# Designing an antibody against a Tsi6 family immunity protein

How does an antibody grip a mostly helical surface crowded with acidic and polar side chains? Burying such groups strips away their water, so the binder must repay them with hydrogen bonds or opposite charges while fitting the nonpolar patches between them. Here that surface belongs to a Tsi6 family immunity protein from Thalassolituus.

Target sequence, possibly a single domain: MSDYNEKYDLLVSSAVAALEELKKFENQGSSYPWVESIKNQIEFIKTHAENRKNPVKELGNGKTFNYGIVSSRNLTSPDEEVLKDKLDDVTENLQNVWDD

Starting antibody Fv: VH: QVQLQQPGAELVKPGASVKLSCKASGYPINLLSINWVKQRPGQGLEWIGNIYQLAGYIHYNEKFKNKATLTVDTSSSTAYMQLSSLTSDDSAVYYCANYNTFKAYWGQGTLVTVSA VL: DIVMTQAAPSVPVTPGESVSISCRSSKSVVRSNGNIRLYWFLQRPGQSPQLLIYRASHRASGVPDRFSGSGSGTAFTLRISRVEAEDVGVYYCLQSASSPYTFGAGTKLELK

Structure prediction before any mutation:
Amino acid sequence: MSDYNEKYDLLVSSAVAALEELKKFENQGSSYPWVESIKNQIEFIKTHAENRKNPVKELGNGKTFNYGIVSSRNLTSPDEEVLKDKLDDVTENLQNVWDD
Amino acid sequence: QVQLQQPGAELVKPGASVKLSCKASGYPINLLSINWVKQRPGQGLEWIGNIYQLAGYIHYNEKFKNKATLTVDTSSSTAYMQLSSLTSDDSAVYYCANYNTFKAYWGQGTLVTVSA
Amino acid sequence: DIVMTQAAPSVPVTPGESVSISCRSSKSVVRSNGNIRLYWFLQRPGQSPQLLIYRASHRASGVPDRFSGSGSGTAFTLRISRVEAEDVGVYYCLQSASSPYTFGAGTKLELK
């Protein structure tokens, strides 16, 4: 009970935090395709986690997220560390929902 | 349940390279963060790095950046760590581990002995 | 790098006693969203490490309730009430708040 709900709550919380930080990249006049790609992936994760559905399974067999690759290629300056940290939180919490 | 299988031992000569394997079962390896940890005999644990293929992350402890290379082969469900330019300081047990917020799974460790 | 300090390298104990093992970090291991990235592991002789405590204070599945963790920020404690012979081994704290992830040097629990 508590671990099941807790792991989805943590995933939702980290996704919300990442999406809030992503707004700074949009508010800075940014509409770069890489920002939209990350946003769409994190929104997909958030939506399914809110419904207690495993986002990895909902993505489909043989498919995977790539926001980590997109992040590492585009978030390279020190002032972008906050967004990278928020995305790292999502990544860790995604591991929590791959149950036995 | 996730299980991580490692060979028990590797004997190698100074200056050579060794590629240590960590075979995952019970869950697809591309969905696991695989951490590598060094432990010299009778001493503590030292994190080398991790690889998480689902999110495209590879992280190295700076101390090991020029020593270790982490890879994953999804088709064989095996993570690898290559250690290069071996010296006696590299003699240790090397663990692979997967841990998240709630759970941790460790391999049994591979004893690497660097000897002439 | 965050340095994790376990001040006591060993603690002798008589079965049935309660003990505490401390761990301090050189920087906060709390992420900006409030998550405490602090773990306790036990390594029994000849075995791989085993997770005891996650998020500083939560017991992993299957861990007896005589194990408890506490602390916040930079100071953490693992408490073992009514120590049993099977609790012998080396206890490590680990932080995963910042790369590189770092372990404390370990505290060995020994029977008197």
């Amino acid at each position: 009970m508590s671990d099941y709900n807790e792991k989805y709550d943590l995933l939702v919380s980290s996704a919300v935090a990442a999406l809030e930080e992503l707004k700074k990249f949009e508010n800075q006049g940014s509409s770069y395709p890489w920002v939209e790609s990350i946003k769409n992936q994190i929104e997909f994760i958030k939506t399914h986690a809110e419904n207690r559905k495993n986002p990895v399974k909902e993505l489909g067999n043989g498919k995977t997220f790539n926001y980590g690759i997109v992040s590492s290629r585009n978030l390279t300056s020190p002032d972008e560390e906050v967004l990278k940290d928020k995305l790292d939180d999502v990544t860790e919490n995604l591991q929590n929902v791959w149950d036995d | 349940q996730v299980q991580l299988q490692q060979p028990g031992a590797e004997l190698v000569k100074p200056g050579a390279s060794v590629k240590l394997s960590c075979k995952a079962s019970g869950y697809p390896i591309n969905l696991l963060s695989i951490n590598w940890v060094k432990q010299r005999p009778g001493q503590g644990l030292e994190w080398i790095g991790n690889i998480y293929q689902l999110a495209g992350y590879i992280h190295y402890n700076e101390k090991f950046k020029n020593k270790a290379t982490l890879t994953v082969d999804t088709s064989s469900s095996t993570a690898y760590m290559q250690l290069s330019s071996l010296t006696s300081d590299d003699s240790a047990v090397y663990y692979c581990a997967n841990y998240n917020t709630f759970k941790a799974y460790w391999g049994q460790g591979t004893l690497v002995t660097v000897s002439a | 790098d965050i340095v994790m300090t376990q001040a006591a390298p060993s603690v002798p104990v008589t079965p049935g006693e309660s003990v505490s093992i401390s761990c301090r970090s050189s920087k906060s291991v709390v992420r900006s969203n409030g998550n405490i990235r602090l773990y306790w592991f036990l390594q029994r002789p000849g075995q791989s490490p085993q997770l005891l405590i996650y998020r500083a204070s939560h017991r992993a599945s299957g861990v007896p309730d005589r194990f408890s963790g506490s602390g916040s920020g930079t100071a953490f404690t693992l408490r073992i009430s009514r120590v049993e012979a099977e609790d012998v081994g080396v206890y490590y704290c680990l932080q995963s708040a910042s790369s590189p992830y770092t372990f404390g040097a370990g505290t060995k629990l020994e029977l008197k």

Every structure and outcome below is a model's prediction, untested by experiment. Binder residues carry VH or VL and are numbered sequentially along each chain; all other residues are the target's. Each step modifies the best design so far and is compared with it. Mutations carry forward only where stated.

## Step 1: VH L31→Y + VH T101→H

Problem: VH L31 in CDR-H1 rests against V56, and VH T101 in CDR-H3 hydrogen-bonds to N96. Does this pair sacrifice binding strength?

Solution: Yes, predicted strength falls. The tyrosine still meets V56 and the histidine bonds to E92 and N96, but the backbone bond to N96 disappears and VH F102 leaves L10. The ring may crowd the loop.

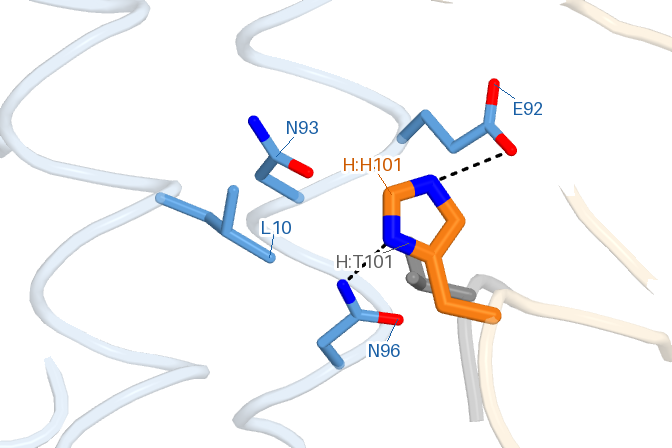
VH T101→H near target L10, E92, N93 and N96, with the old side chain gray, the new one orange and target residues blue. Only one of the repeated predictions is pictured each time, with dashes for its possible hydrogen bonds; the text counts only contacts that most of the models share.

## Step 2: VH A55→Q + VH G56→F + VH N98→L

Problem: VH A55 and VH G56 in CDR-H2 graze G68 and I69, while VH N98 hydrogen-bonds to Q95. What is the expected effect?

Solution: Little change is expected. The glutamine bonds to the G68 backbone and the phenylalanine packs against I69, but leucine cannot bond to Q95. Gains and losses may cancel.

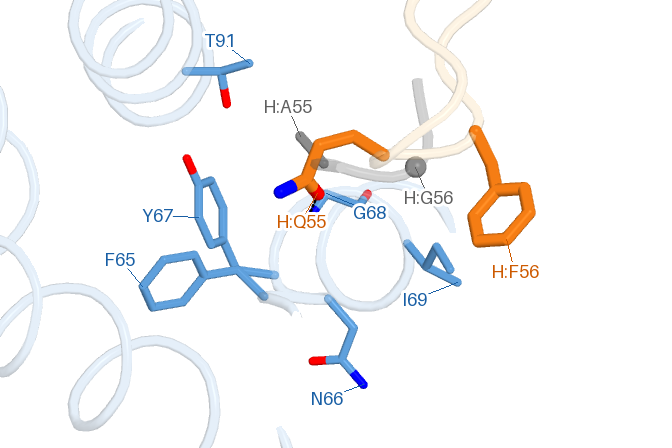
VH A55→Q + VH G56→F near target F65, G68, I69 and T91.

## Step 3: VH L31→Y + VH L32→R

Problem: VH L31 contacts V56, and VH L32 only brushes Q95. Does the variant bind more tightly or more loosely?

Solution: More tightly, the model predicts, and it becomes the best design so far. In a shifted pose, the tyrosine covers V56, K57 and W98, while the arginine lies against W98 and forms a salt bridge with D100. Broader packing and charge pairing probably help, though neither mutation is tested alone.

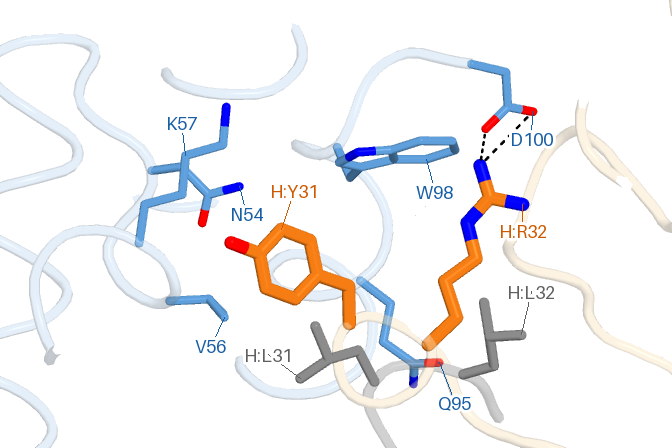
VH L31→Y + VH L32→R near target V56, K57, W98 and D100.

## Step 4: VH A55→D + VH N100→R

Problem: VH A55 now touches Y67 and shares a backbone bond with G68. VH N100 packs against Q95 and N96, bonding to the latter. Do these mutations cost binding strength?

Solution: No, predicted strength improves, and both are kept. The pose shifts again: VH R100 bonds to the Q95 and W98 backbones and takes over the D100 salt bridge from VH R32. The aspartate sits near like-charged D88, so the arginine is the likelier, though unproven, source of the gain.

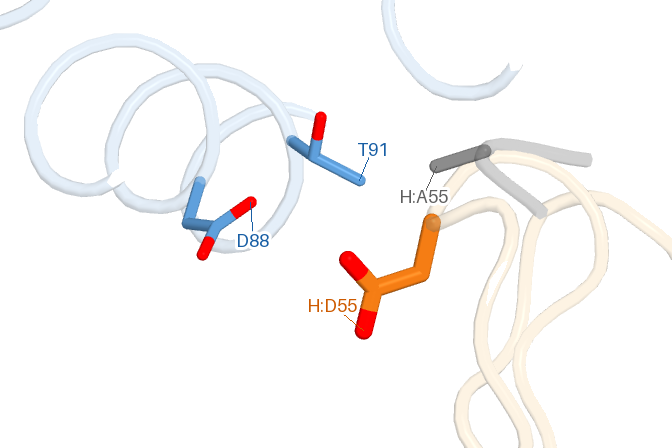
VH A55→D near target D88 and T91, with the old binder laid onto the new pose.

## Step 5: VH S33→P + VL H58→N + VL A97→V

Problem: The VH S33 backbone bonds to Q95; neither VL residue has a lasting target contact. How should binding respond?

Solution: It is expected to diminish sharply, and no reliable pose emerges. Proline lacks a backbone NH and restricts the loop's shape, so it may disrupt the Q95 bond.

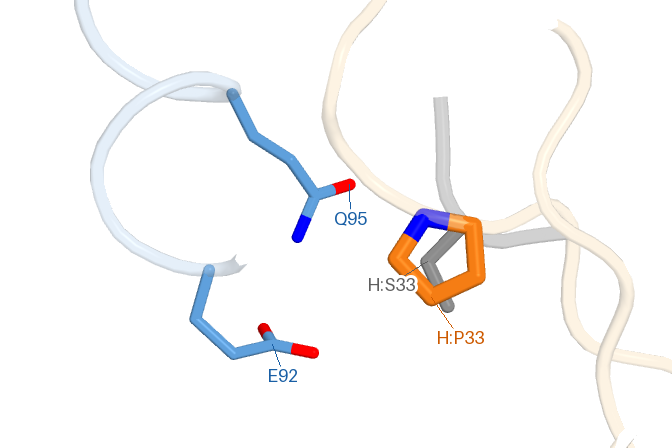
VH S33→P near target E92 and Q95, with the variant laid onto the earlier pose.

## Step 6: VH N30→K + VH T101→K

Problem: VH N30 skims T64, and VH T101 holds N96 through backbone and side chain. Is binding tighter or looser?

Solution: Far looser, by prediction, with no dependable pose. Even on an acidic target, a long lysine may fit poorly where a short hydroxyl side chain meets N96.

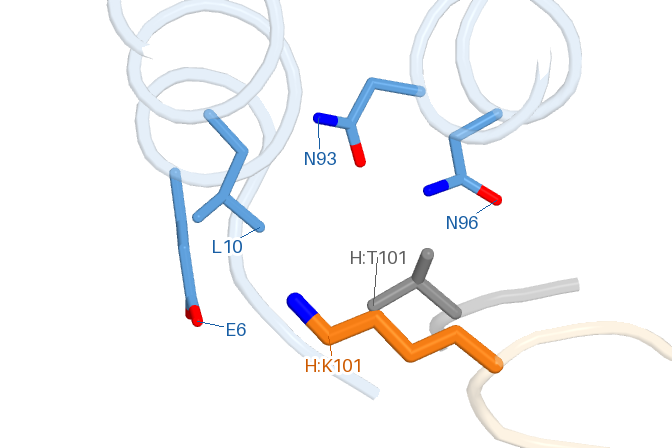
VH T101→K near target E6, L10, N93 and N96.

## Step 7: VH Q53→V + VH T101→K

Problem: VH Q53 in CDR-H2 lightly touches I69, and VH T101 bonds to N96. Is strength sacrificed?

Solution: Yes, the predicted loss is large and the pose uncertain. The lysine is again suspect, but the valine may contribute.

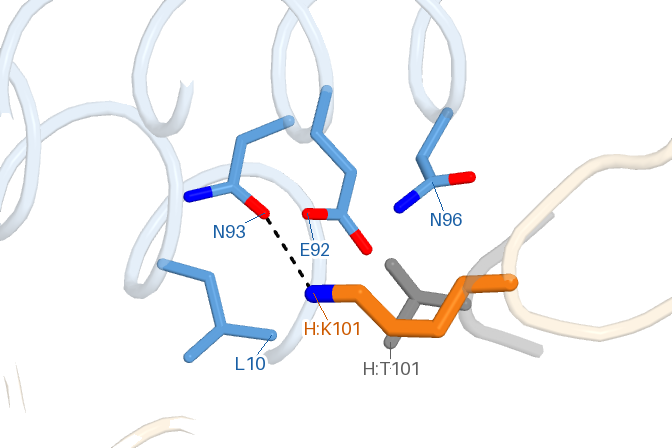
VH T101→K near target L10, E92, N93 and N96.

## Step 8: VH S33→P + VH Y52→L

Problem: VH S33 bonds to Q95. VH Y52 packs against T91 and Q95 and bonds to the T91 backbone. What effect is expected?

Solution: Binding is expected to weaken greatly. Proline merely brushes Q95, leucine hardly reaches T91, and VH Y31 loses W98. Neither replacement keeps its predecessor's hydrogen bond, which probably loosens the hold on this helix.

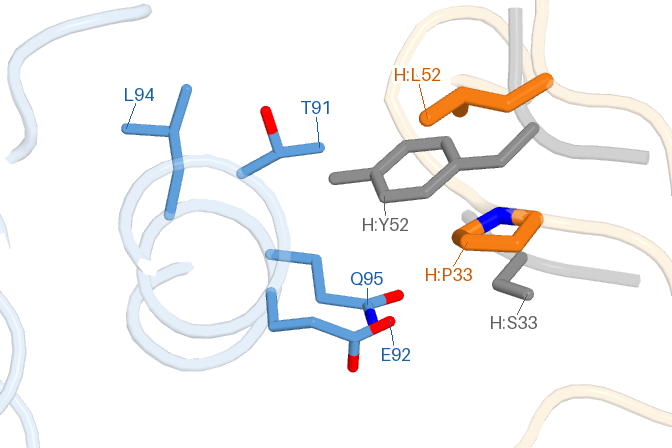
VH Y52→L + VH S33→P near target T91, E92, L94 and Q95.

## Step 9: VH S33→P + VH Q53→V + VL H58→N

Problem: VH S33 bonds to Q95, VH Q53 grazes I69, and VL H58 has no stable contact. Does the grip tighten or loosen?

Solution: It loosens greatly in the model, which finds no convincing pose. This fits the proline explanation without isolating it.

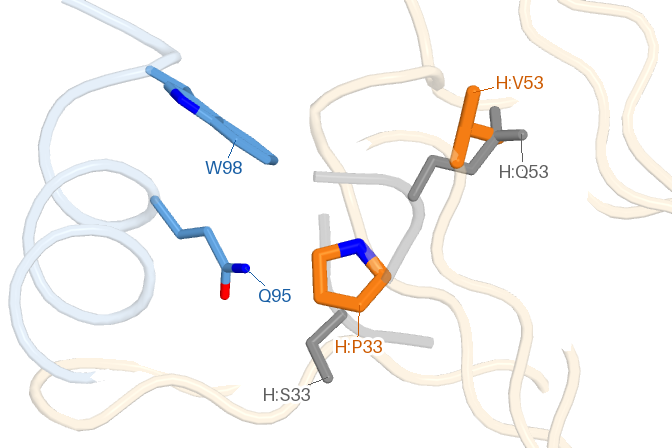
VH S33→P + VH Q53→V with target Q95 and W98.

## Step 10: VH Y52→N + VH F102→L + VL R31→H

Problem: VH Y52 holds T91 and Q95, VH F102 lies against D3, E6, K7, L10 and N96, and VL R31 pairs with D89. Does strength suffer?

Solution: Yes, predicted strength drops steeply, leaving no trustworthy pose. Removing large aromatic surfaces and a dependable positive charge probably undermines several anchors together.

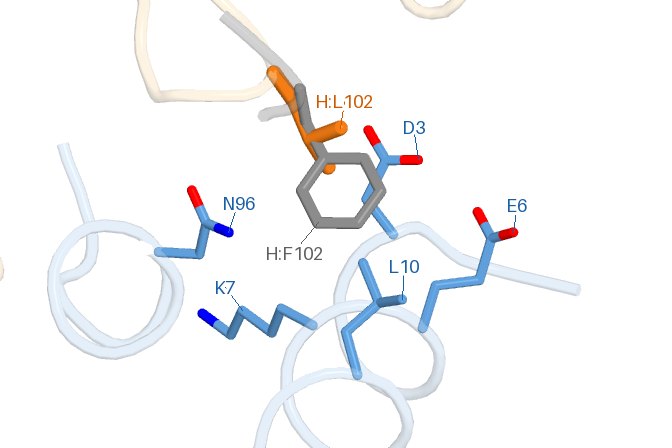
VH F102→L near target D3, E6, K7, L10 and N96, with the variant laid onto the earlier pose.

## Step 11: VH Q53→V + VL I36→T

Problem: VH Q53 makes slight contact with I69, while VL I36 in CDR-L1 has no persistent partner. What should happen to binding?

Solution: A large decline is expected, with the pose unresolved. The contacts do not explain this; altered loop shape is one possibility.

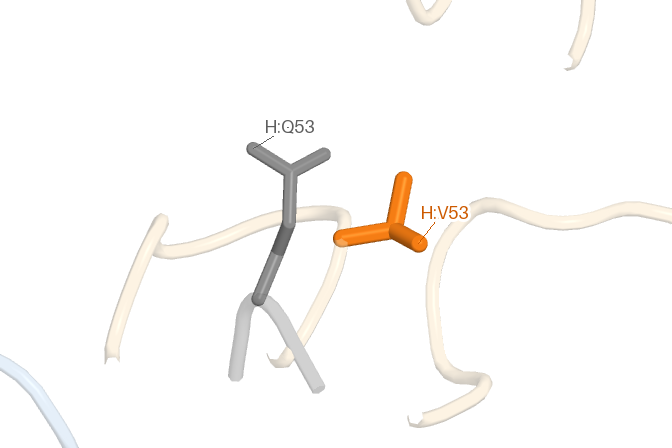
VH Q53→V, with no target residue close enough to draw.

## Step 12: VH Y105→N + VL S32→E + VL Y101→L

Problem: VH Y105 bonds to D100, VL S32 bonds to K86, and VL Y101 skims E92. Will binding be tighter or looser?

Solution: Much looser, the model predicts, and it cannot settle on a pose. The glutamate might pair with K86 but risks repulsion from D89, and losing the tyrosines may also hurt.

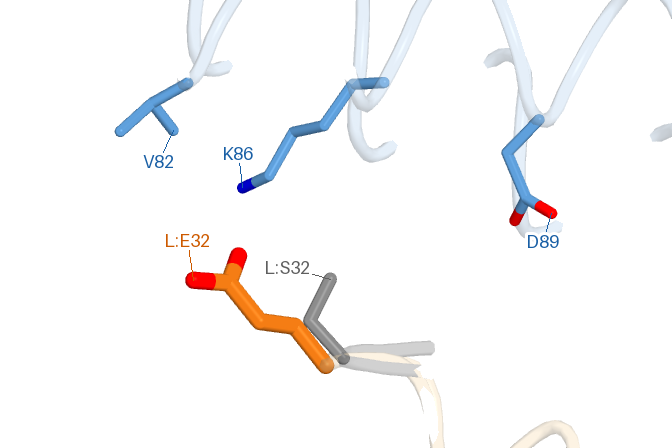
VL S32→E near target V82, K86 and D89.

## Step 13: VH Y27→T + VH Y31→F

Problem: Both tyrosines pack against W98, and VH Y31 also contacts V56 and bonds to T64. Is strength given up?

Solution: Yes, a great deal by prediction, and no reliable pose remains. Threonine offers W98 little surface, while phenylalanine lacks the hydroxyl to bond to T64; either could matter.

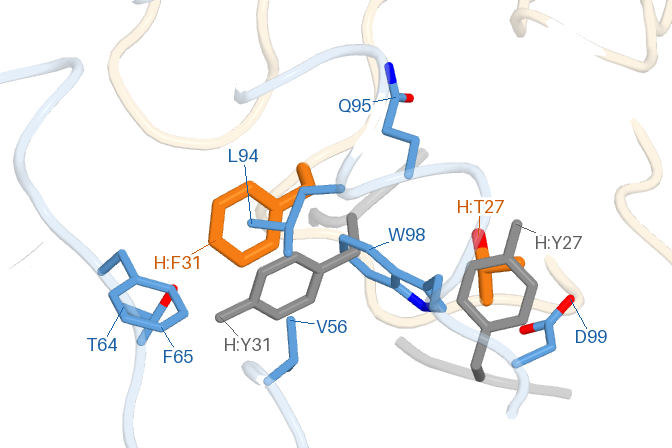
VH Y31→F + VH Y27→T near target V56, T64 and W98.

## Step 14: VH R100→Y + VH F102→Y

Problem: VH R100 bonds to the Q95 and W98 backbones and pairs with D100. VH F102 sits between N96 and the target's first helix. What is the expected effect?

Solution: Much weaker binding is expected, without a credible pose. Tyrosine cannot replace the salt bridge, and an added hydroxyl at VH 102 may be hard to accommodate.

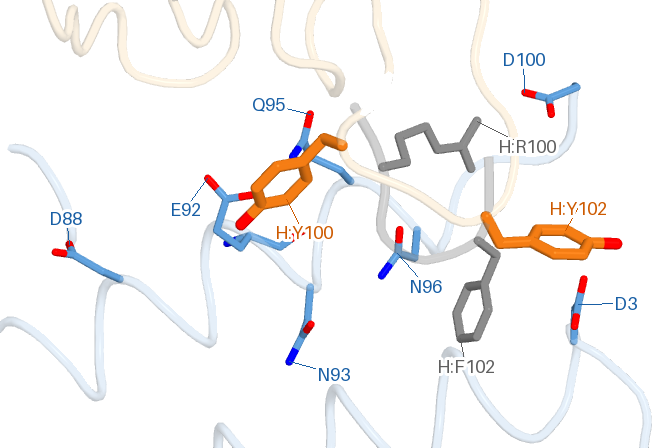
VH R100→Y + VH F102→Y near target D3, Q95, N96 and D100, with the variant laid onto the earlier pose.

## Step 15: VH S33→N + VH T101→S + VL N33→H

Problem: VH S33 bonds to Q95, VH T101 bonds to N96, and VL N33 grazes D89 and N93. Does this variant hold more tightly or more loosely?

Solution: More tightly, according to the model, so all three carry forward. The asparagine keeps the backbone bond to Q95 and adds a bond to E92. Serine preserves the N96 bonds, histidine packs against D9, L10 and S13, and VL R31 regains its salt bridge with D85. Adding contacts while retaining these anchors probably explains the joint gain.

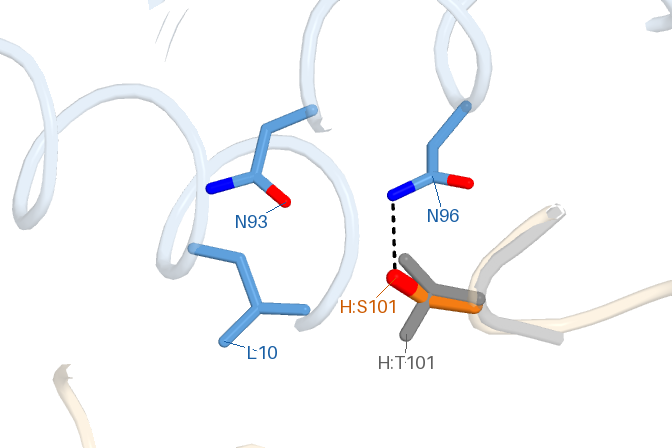
VH T101→S near target L10, N93 and N96.

## Step 16: VH Y57→S + VH S101→K

Problem: VH Y57 packs against S72 and K84, and VH S101 bonds to N96. Does this pair sacrifice strength?

Solution: Yes, the predicted loss is large and the pose doubtful. Serine is probably too short to replace the ring's packing, and lysine may again misfit beside N96.

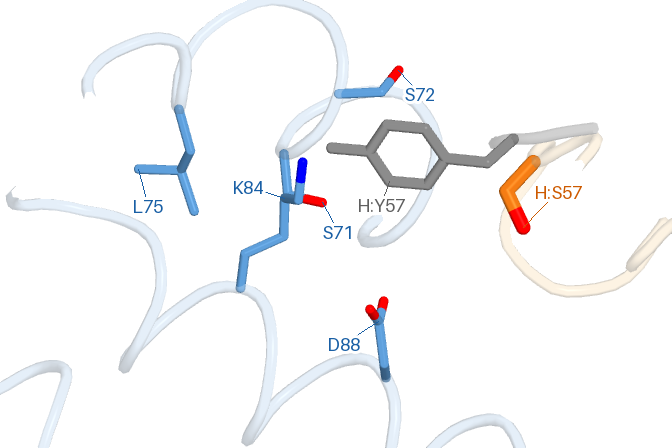
VH Y57→S near target S72, K84 and D88, with the variant laid onto the earlier pose.

## The resulting design

The best design overall comes from step 15 and carries VH L31→Y + VH L32→R + VH S33→N + VH A55→D + VH N100→R + VH T101→S + VL N33→H. It is predicted to bind far better than the start, through a confidently modelled interface.

Final sequence: VH: QVQLQQPGAELVKPGASVKLSCKASGYPINYRNINWVKQRPGQGLEWIGNIYQLDGYIHYNEKFKNKATLTVDTSSSTAYMQLSSLTSDDSAVYYCANYRSFKAYWGQGTLVTVSA VL: DIVMTQAAPSVPVTPGESVSISCRSSKSVVRSHGNIRLYWFLQRPGQSPQLLIYRASHRASGVPDRFSGSGSGTAFTLRISRVEAEDVGVYYCLQSASSPYTFGAGTKLELK

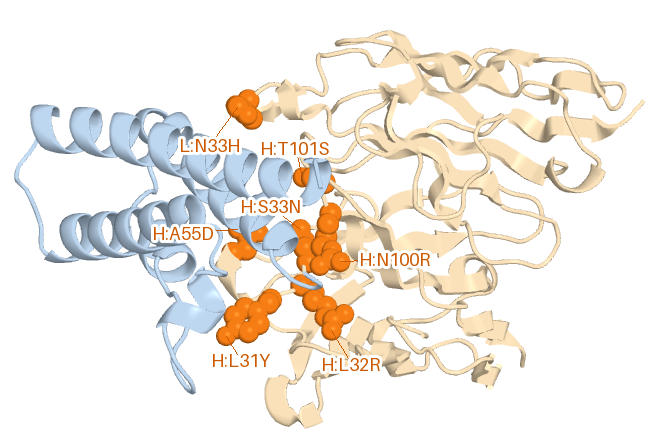
The final complex, with the target pale blue, the binder pale orange and side chains that differ from the start as orange spheres.

## What this target wants

The predictions favor a polar grip on Q95 and N96: asparagine with its free backbone NH at VH 33, asparagine at VH 98, and a small hydroxyl side chain at VH 101. Aromatic rings surround that grip, with VH Y27 and VH Y31 on W98, VH Y52 on T91, VH Y57 on S72 and K84, and VH F102 and VL H33 on L10.

Favored positive charges face specific acids: VH R100 and VH K103 at D99, VL R31 at D85 and D89, VL R37 at E92, and VL R55 at E6.

The predictions disfavor proline at VH 33, lysine or histidine at VH 101, valine at VH 53, and shrinking the contacting aromatics. Because every step combines mutations, these preferences remain inferences.